# Shaping a minibinder for a type II haloacid dehalogenase

The binder covers a mixed surface on haloacid dehalogenase type II from Trebonia kvetii, where helices and neighbouring loops present both hydrophobic and charged side chains.

Target sequence: MQAVLFDVFGTVVDWRTGVAAAVRRFAGEHGLELDAGAFADAWRSRYVPAMRRVSTGERPFAPLDVLHRENLDGVLADLGLGPGDFGPAALDDLNRAWHFLPPWPDSAAGITALKRNYIVGPLSNGNTSLLLDMAKAGGLPWDVILGSDVSMAYKPAMEAYLRPAAMLGLEPGEIMLAAAHEADLAAAREAGLAAAFISRPLERGPGIPGAGVATGSWDLSVSSITELADLM

Starting minibinder, 74 residues: RRRRLDLSVEDLLRLLRAALDDDDDDDDDEQEEKFNKLLAIIIIFGARSSSEEREAIWDLYEEVFSRFFEDGFS

Backbone model:
């Protein structure tokens, strides 16, 4: 094992808390009465369909920042709102909420510990500038940042796992994917990576079940990135 | 100027239940559109409801979410 690569949204960072906080501020600034948690969930719910349209060839690759903005516009349109209802910068600022998400308490310490013996970086559908901003704001000490816009592919396409491996000069079997989502781990194993499950039961907030207990059999199953570092 | 819909919580609950009852024959695009509309209604009415009304809305939200939300890749 030479590298540990991480899924980011939900696994390393608490995206729902971060996005809901930004939405709540935006709503207050614009006099909107809305449930910010439900808005965050609706915005996130467009993520898998948007990725699938790229992966199936229904549209060309675009960075996640572009897809996030299209998804935001879609949620707003369902509320009867559009770009003309806000200042030109307001929606761009709201869309950058994904750049400044709070890490889970164990993330930075666990990454620091793993770096002693491994190359540590993200394996995320986030574009490189998004992941870089998040790392600087959250204190995530990655060795390397290869965003989806470097690979030009979205998970679960095989290229999304294999191209980062090739860029690092590594065989797939020399890489462990650490993730809270078992479908991500399954796709990584199909590509020949090792797989570690990280439990994140609060990813969806208190009312919706998150990634609590693994249902599959993975190379490691842990409740934190610091626990992963202790076992590796 | 405030931006809100003029719907009662009872109208919301009726719309949510009707959407859940009528989803069996829908294709994937129709199901996604219904899910998006249900989430939009919850976004608006979740903020303005009493604690009792909010509890009823969130029970239906949890049911809708479990049917339609895919959490495979992040």
């Amino acid at each position: 094992m030479q590298a540990v690569l991480f899924d980011v949204f939900g696994t390393v960072v608490d995206w729902r808390t971060g996005v809901a906080a930004a939405v709540r501020r935006f709503a207050g600034e614009h006099g909107l009465e809305l449930d910010a948690g439900a808005f965050a969930d609706a915005w996130r719910s467009r993520y898998v369909p948007a990725m699938r349209r790229v992966s199936t060839g229904e549209r060309p690759f675009a960075p996640l920042d572009v897809l996030h903005r299209e998804n935001l516009d879609g949620v707003l349109a369902d509320l009867g709102l559009g770009p003309g209802d806000f200042g030109p910068a307001a929606l761009d600022d709201l869309n950058r909420a994904w750049h400044f998400l709070p890490p889970w308490p164990d993330s930075a310490a666990g990454i620091t510990a793993l770096k002693r013996n491994y190359i540590v970086g993200p394996l995320s559908n986030g574009n490189t500038s998004l992941l870089l901003d998040m790392a600087k704001a959250g204190g995530l000490p990655w060795d390397v940042i290869l965003g989806s816009d470097v690979s030009m592919a979205y998970k679960p396409a095989m290229e999304a796992y294999l191209r980062p491996a090739a860029m690092l000069g590594l065989e797939p079997g020399e890489i462990m994917l650490a993730a809270a989502h078992e479908a991500d781990l399954a796709a990584a194993r199909e590509a020949g990576l090792a797989a570690a499950f990280i439990s994140r039961p609060l990813e969806r907030g208190p009312g919706i079940p998150g990634a609590g207990v693994a249902t599959g059999s993975w190379d490691l199953s842990v409740s934190s990135i610091t626990e992963l570092a202790d076992l590796m | 100027r405030r931006r809100r819909l003029d719907l009662s919580v009872e109208d919301l609950l009726r719309l949510l239940r009707a959407a859940l009852d009528d989803d069996d024959d829908d294709d994937d695009d129709e199901q996604e559109e219904k899910f998006n509309k249900l989430l939009a209604i919850i976004i608006i009415f979740g903020a303005r409801s009493s604690s009792e009304e909010r509890e009823a809305i969130w029970d239906l939200y949890e049911e809708v979410f479990s049917r339609f939300f895919e959490d495979g890749f992040s």

Every structure and outcome here comes from computation, not measurement. Substitutions are always in the binder, and each variant is compared with the template, the best design so far.

## 1. Positions 32, 35 and 69

Can a variant with E to F at position 32, F to Y at position 35 and F to Y at position 69 out-bind the template?

Result: No, it is predicted to fall short. In the template, E32 and F35 of helix 2 touch target P49 and S45 respectively, while F69 of helix 3 lies against target R44, S45 and R204. The variant has no reliable pose, so its contacts are unknown.

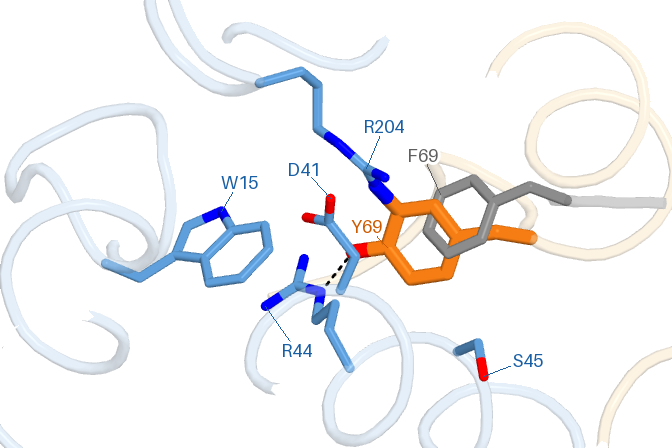
F to Y at position 69 is shown with target D41, R44, S45 and R204, the old side chain gray, the new one orange and target residues blue. In every panel, a dashed line is a polar contact in that particular model; the description keeps to bonds found in a majority of the models.

## 2. Positions 3, 65 and 73

True or false: R to H at position 3, F to Y at position 65 and F to Q at position 73 weaken binding.

Result: True, predicted binding weakens. Loop residue R3 originally pairs with target D85, F65 in helix 3 meets target D41 and I208, and loop residue F73 covers target P156, A183 and D184. Without a dependable new pose, the cause stays open.

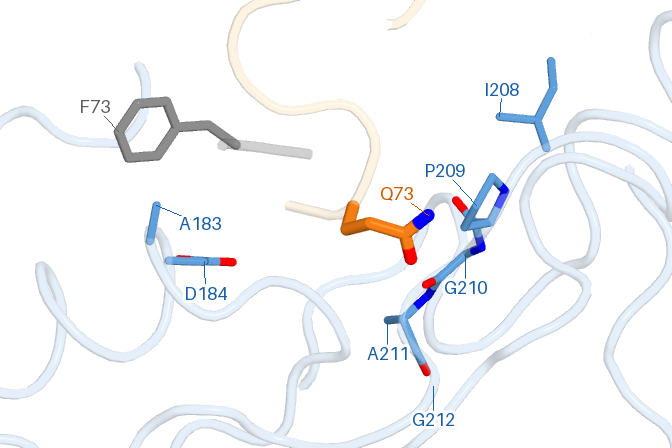
F to Q at position 73, overlaid on the template's pose, appears with target A183, D184 and I208.

## 3. Positions 44, 69 and 73

With I to N at position 44, F to M at position 69 and F to I at position 73, would the complex be more or less stable?

Result: Much less stable, by prediction, and the pose is uncertain. Both aromatic rings go, and polar asparagine replaces the helix 2 isoleucine resting on target L79. Lost hydrophobic contact is a plausible cause.

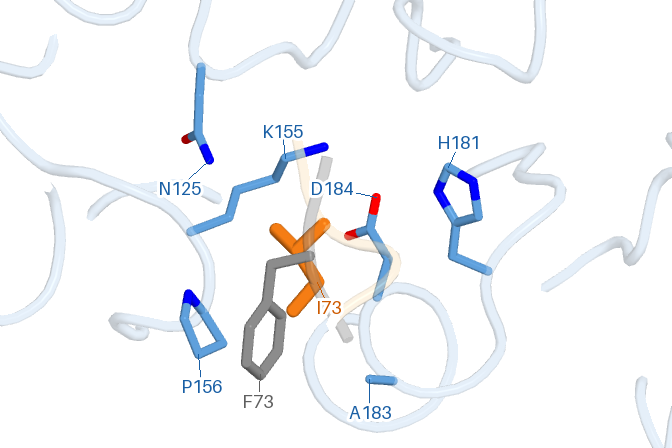
F to I at position 73 is shown with target K155, P156, A183 and D184.

## 4. Position 43

Would the variant with I to R at position 43 bind better or worse than the template?

Result: Far worse in the model, with no trustworthy pose. I43 in helix 2 nestles among target L34, A38, F39 and L79, and its backbone hydrogen-bonds to that of target D35. This hydrophobic pocket probably cannot accommodate a long, charged side chain.

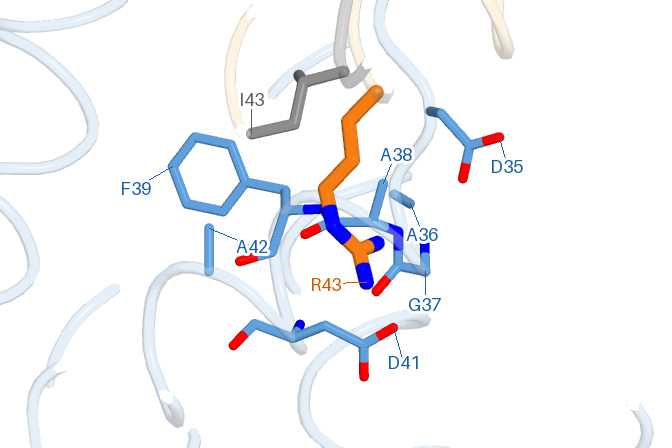
I to R at position 43, overlaid on the template's pose, appears with target D35, A38, F39 and A42.

## 5. Positions 40, 46 and 71

Can A to L at position 40, G to Y at position 46 and D to I at position 71 beat the template?

Result: No, predicted binding falls far short. In helix 2, A40 sits against target D78 and G46 grazes target D35, so larger residues may crowd the interface. Loop residue D71 also gives up the charge that pairs with target R204, though it lies near like-charged target E203. No firm pose separates these possibilities.

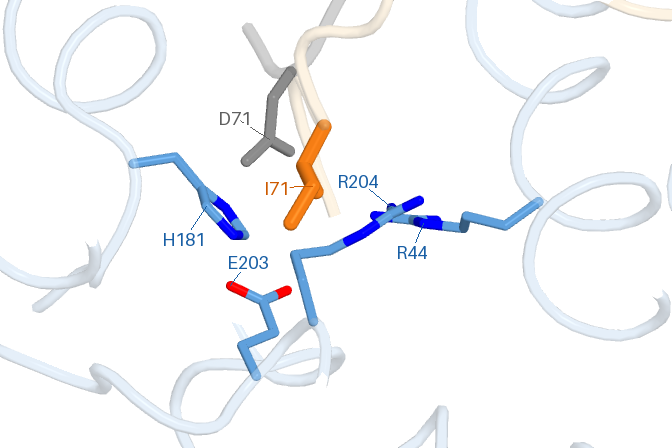
D to I at position 71 is shown with target R44, H181, E203 and R204.

## 6. Positions 32, 39 and 69

True or false: E to Q at position 32, L to E at position 39 and F to Y at position 69 weaken binding.

Result: True, predicted binding is much weaker, and the binder's placement is unresolved. L39 in helix 2 originally rests on target A42, a nonpolar contact that glutamate may suit poorly. The other two substitutions could also contribute.

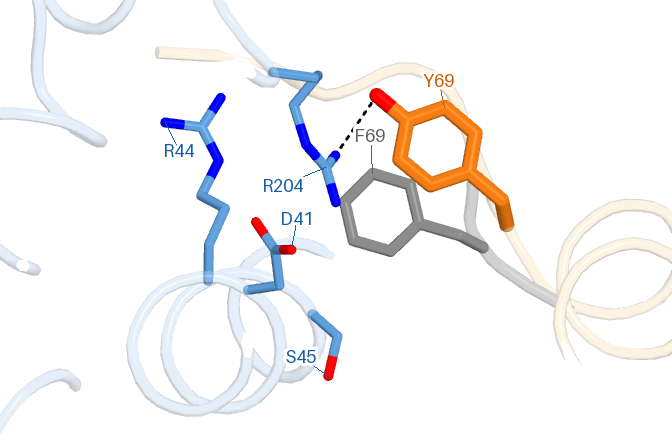
F to Y at position 69 is shown with target D41, R44, S45 and R204.

## 7. Positions 3, 46 and 58

With R to F at position 3, G to A at position 46 and W to Y at position 58, would the complex be more or less stable?

Result: More stable, by prediction, and this becomes the template. F3 trades arginine's salt bridge for packing against target L32, L79 and L81, while binder R1 takes over the pairing with target D85. A46 now rests on target D35, and Y58 in helix 3 hydrogen-bonds to that aspartate where tryptophan only leaned on it. Any of the three may contribute.

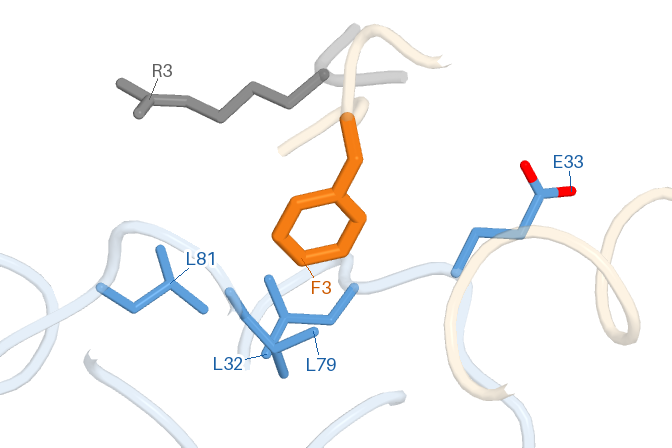
R to F at position 3, with the old binder overlaid on the new pose, appears with target L32, L79 and L81.

## 8. Positions 59, 62, 65 and 68

Would a variant with D to R at position 59, E to Y at position 62, F to E at position 65 and F to M at position 68 bind better or worse?

Result: Better in the model, and all four helix 3 substitutions carry forward. Y62 keeps glutamate's contact with target I208 and adds target R204. E65 forms a salt bridge with that arginine, whereas phenylalanine lay against acidic target D41. R59 just brushes target G207 and P209, and position 68 still makes no lasting contact. The gain may reflect better matching around target R204, and comes although binder F3 loses contact with target L32 and L81.

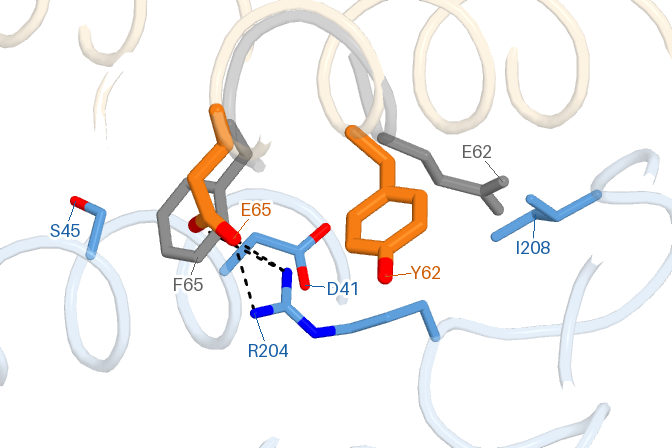
F to E at position 65 and E to Y at position 62, with the old binder overlaid on the new pose, appear with target D41, R204 and I208.

## 9. Position 61

Can the variant with Y to S at position 61 out-bind the template?

Result: Yes, it is predicted to, and it becomes the template. Y61 in helix 3 packs against target D41 and hydrogen-bonds to its backbone, yet serine makes no persistent contact. Meanwhile binder R59 gains a hydrogen bond to the backbone of target G207, and binder E65 replaces binder F35 against target S45. Removing the ring may let the helix settle more favorably.

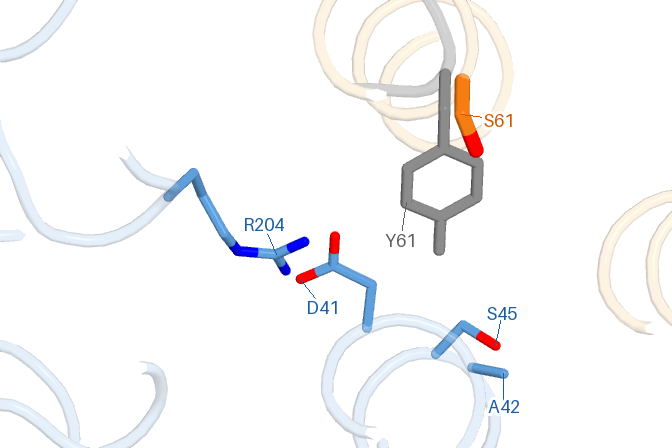
Y to S at position 61 is shown with target D41, A42, S45 and R204.

## 10. Positions 28, 43 and 47

True or false: D to Q at position 28, I to V at position 43 and A to F at position 47 weaken binding.

Result: True, predicted binding drops sharply, leaving no reliable pose. All three lie in helix 2. Glutamine cannot keep the salt bridge from D28 to target R52, valine may underfill the pocket, and phenylalanine adds bulk where A47 meets target E33, L34 and D35.

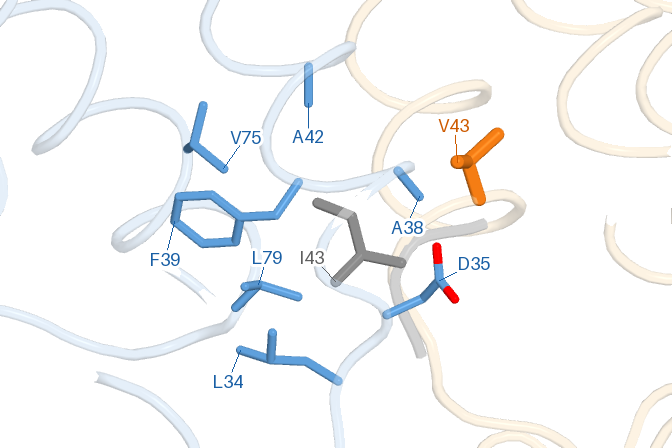
I to V at position 43, overlaid on the template's pose, appears with target L34, A38, F39 and L79.

## 11. Position 43

With I to K at position 43, would the complex be more or less stable?

Result: Much less stable, by prediction, with no convincing pose. Like arginine, lysine brings a charge to the pocket beside target F39 and L79, and burying it is probably costly.

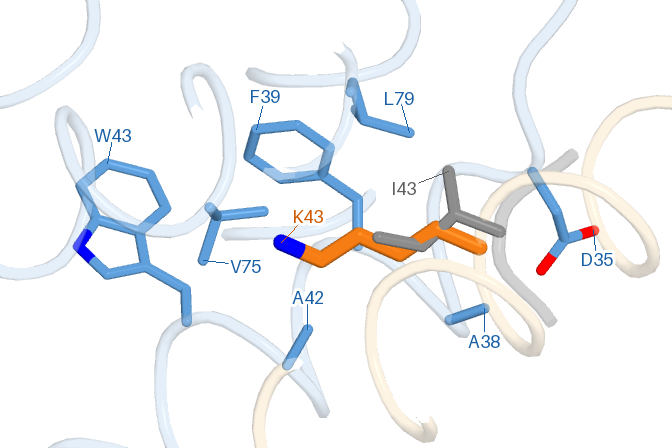
I to K at position 43, overlaid on the template's pose, appears with target A38, F39, V75 and L79.

## 12. Positions 42, 69 and 73

Would a variant with I to F at position 42, F to L at position 69 and F to Y at position 73 bind better or worse?

Result: Neither; predicted binding is about the same, and the template stays. Position 42 in helix 2 only grazes target A38 either way. L69 keeps target V48 but loses P49, and Y73 keeps target P156 but loses K155 and A183. New contacts elsewhere, including binder N36 on target R46, may compensate.

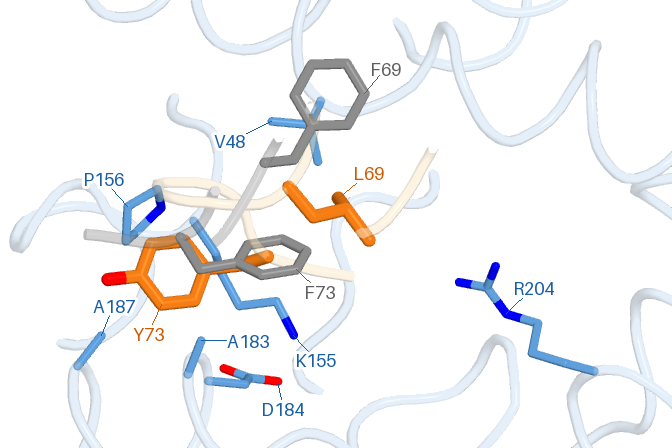
F to Y at position 73 and F to L at position 69 are shown with target V48, K155, P156 and A183.

## 13. Positions 3, 42 and 47

Can F to S at position 3, I to Y at position 42 and A to F at position 47 beat the template?

Result: No, predicted binding falls far short. S3 loses phenylalanine's contact with target L81. However, Y42 packs on target A38 and hydrogen-bonds to target D41, and F47 keeps alanine's partners. These contacts do not readily explain so large a drop, though crowding at position 47 is possible.

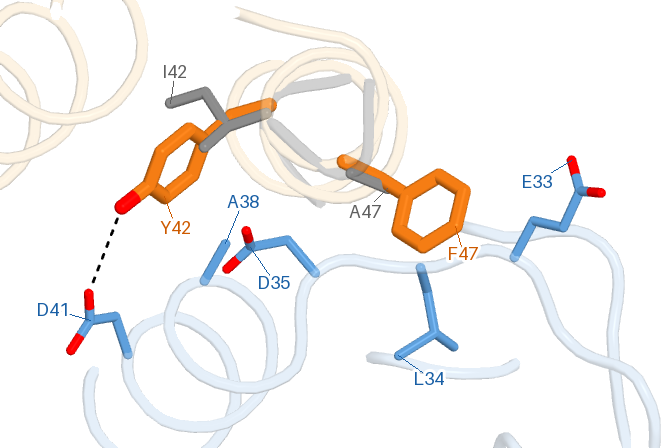
A to F at position 47 and I to Y at position 42 are shown with target E33, L34, D35, A38 and D41.

## 14. Position 43

True or false: I to Y at position 43 weakens binding.

Result: True, predicted binding is far weaker, and the pose is uncertain. Tyrosine is uncharged, so the pocket around target L34, F39 and L79 seems to select for size and shape as well as low polarity.

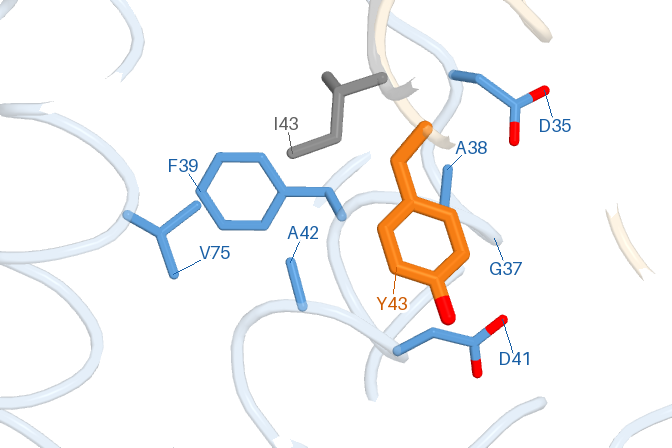
I to Y at position 43, overlaid on the template's pose, appears with target D35, A38, F39 and V75.

## 15. Positions 42, 65 and 73

With I to A at position 42, E to N at position 65 and F to E at position 73, would the complex be more or less stable?

Result: About equally stable, by prediction, so the template stays. A42 still skims target A38. N65 keeps target S45 but loses the salt bridge to target R204, and E73 only brushes target E182 and A183 where phenylalanine packed. Added helix 2 contacts, such as binder A40 on target L79, may offset these losses.

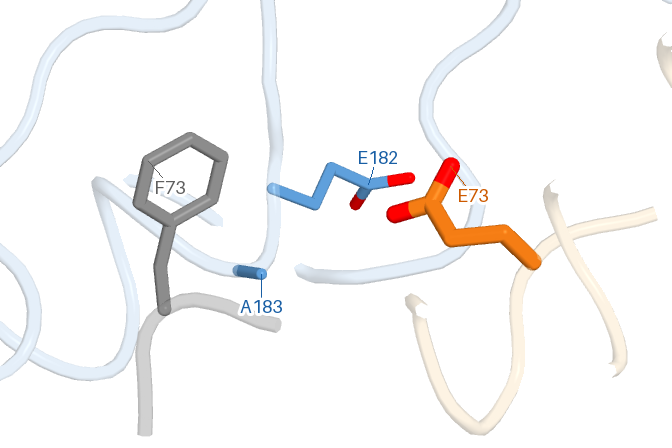
F to E at position 73, with the old binder overlaid on the new pose, appears with target E182 and A183.

## 16. Positions 42, 54 and 55

Would a variant with I to A at position 42, R to K at position 54 and E to Q at position 55 bind better or worse?

Result: Better in the model, and all three are kept. In helix 3, K54 preserves arginine's salt bridge to target D35. Q55, whose amide can donate a hydrogen bond, makes one to the backbone of target P206, which glutamate merely brushed. A42 stays marginal, while binder I43 adds contact with target A42. No single substitution can claim the gain.

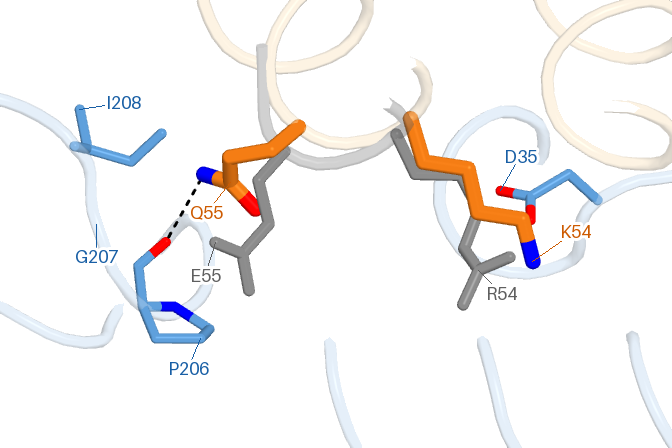
R to K at position 54 and E to Q at position 55 are shown with target D35, P206, G207 and I208.

## What this target wants from a binder

The best design combines the substitutions of variants 7, 8, 9 and 16. It is predicted to bind far better than the starting design, with a confidently modelled interface.

Final sequence: RRFRLDLSVEDLLRLLRAALDDDDDDDDDEQEEKFNKLLAIAIIFAARSSSEEKQAIYRLSYEVESRMFEDGFS

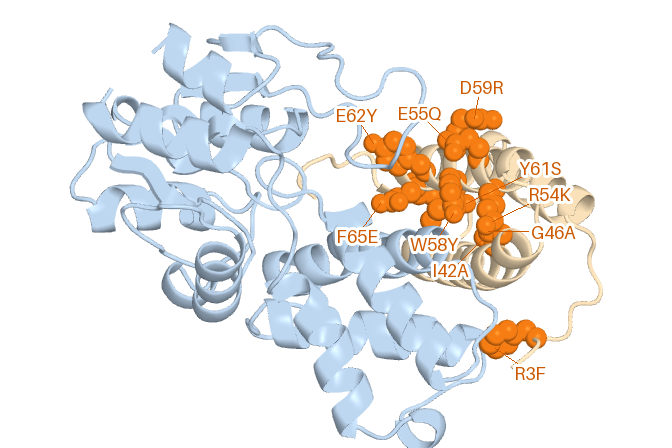
The final complex shows the target in pale blue and the binder in pale orange, with side chains that differ from the start as orange spheres.

The predictions favor a hydrophobic helix 2 face centered on I43, in the pocket of target L34, A38, F39 and L79. Binder L39 and I44 flank it, with alanines at positions 40, 46 and 47 and F3 on target L81.

Around that core, the favored design meets target D35 with a hydrogen-bonding Y58 and a positive K54. Binder Q55 bonds to the backbone of target P206, aromatic Y62 covers target R204 and I208, and acidic E65 pairs with target R204. Small serine is preferred to tyrosine at position 61. Positions 42, 65, 69 and 73 tolerate some changes, at least in combination.

Above all, the predictions argue against charged residues or bulky tyrosine at position 43. More tentatively, since these changes appear only alongside others, they discourage large residues at positions 40, 46 and 47 and polar ones at positions 39 and 44.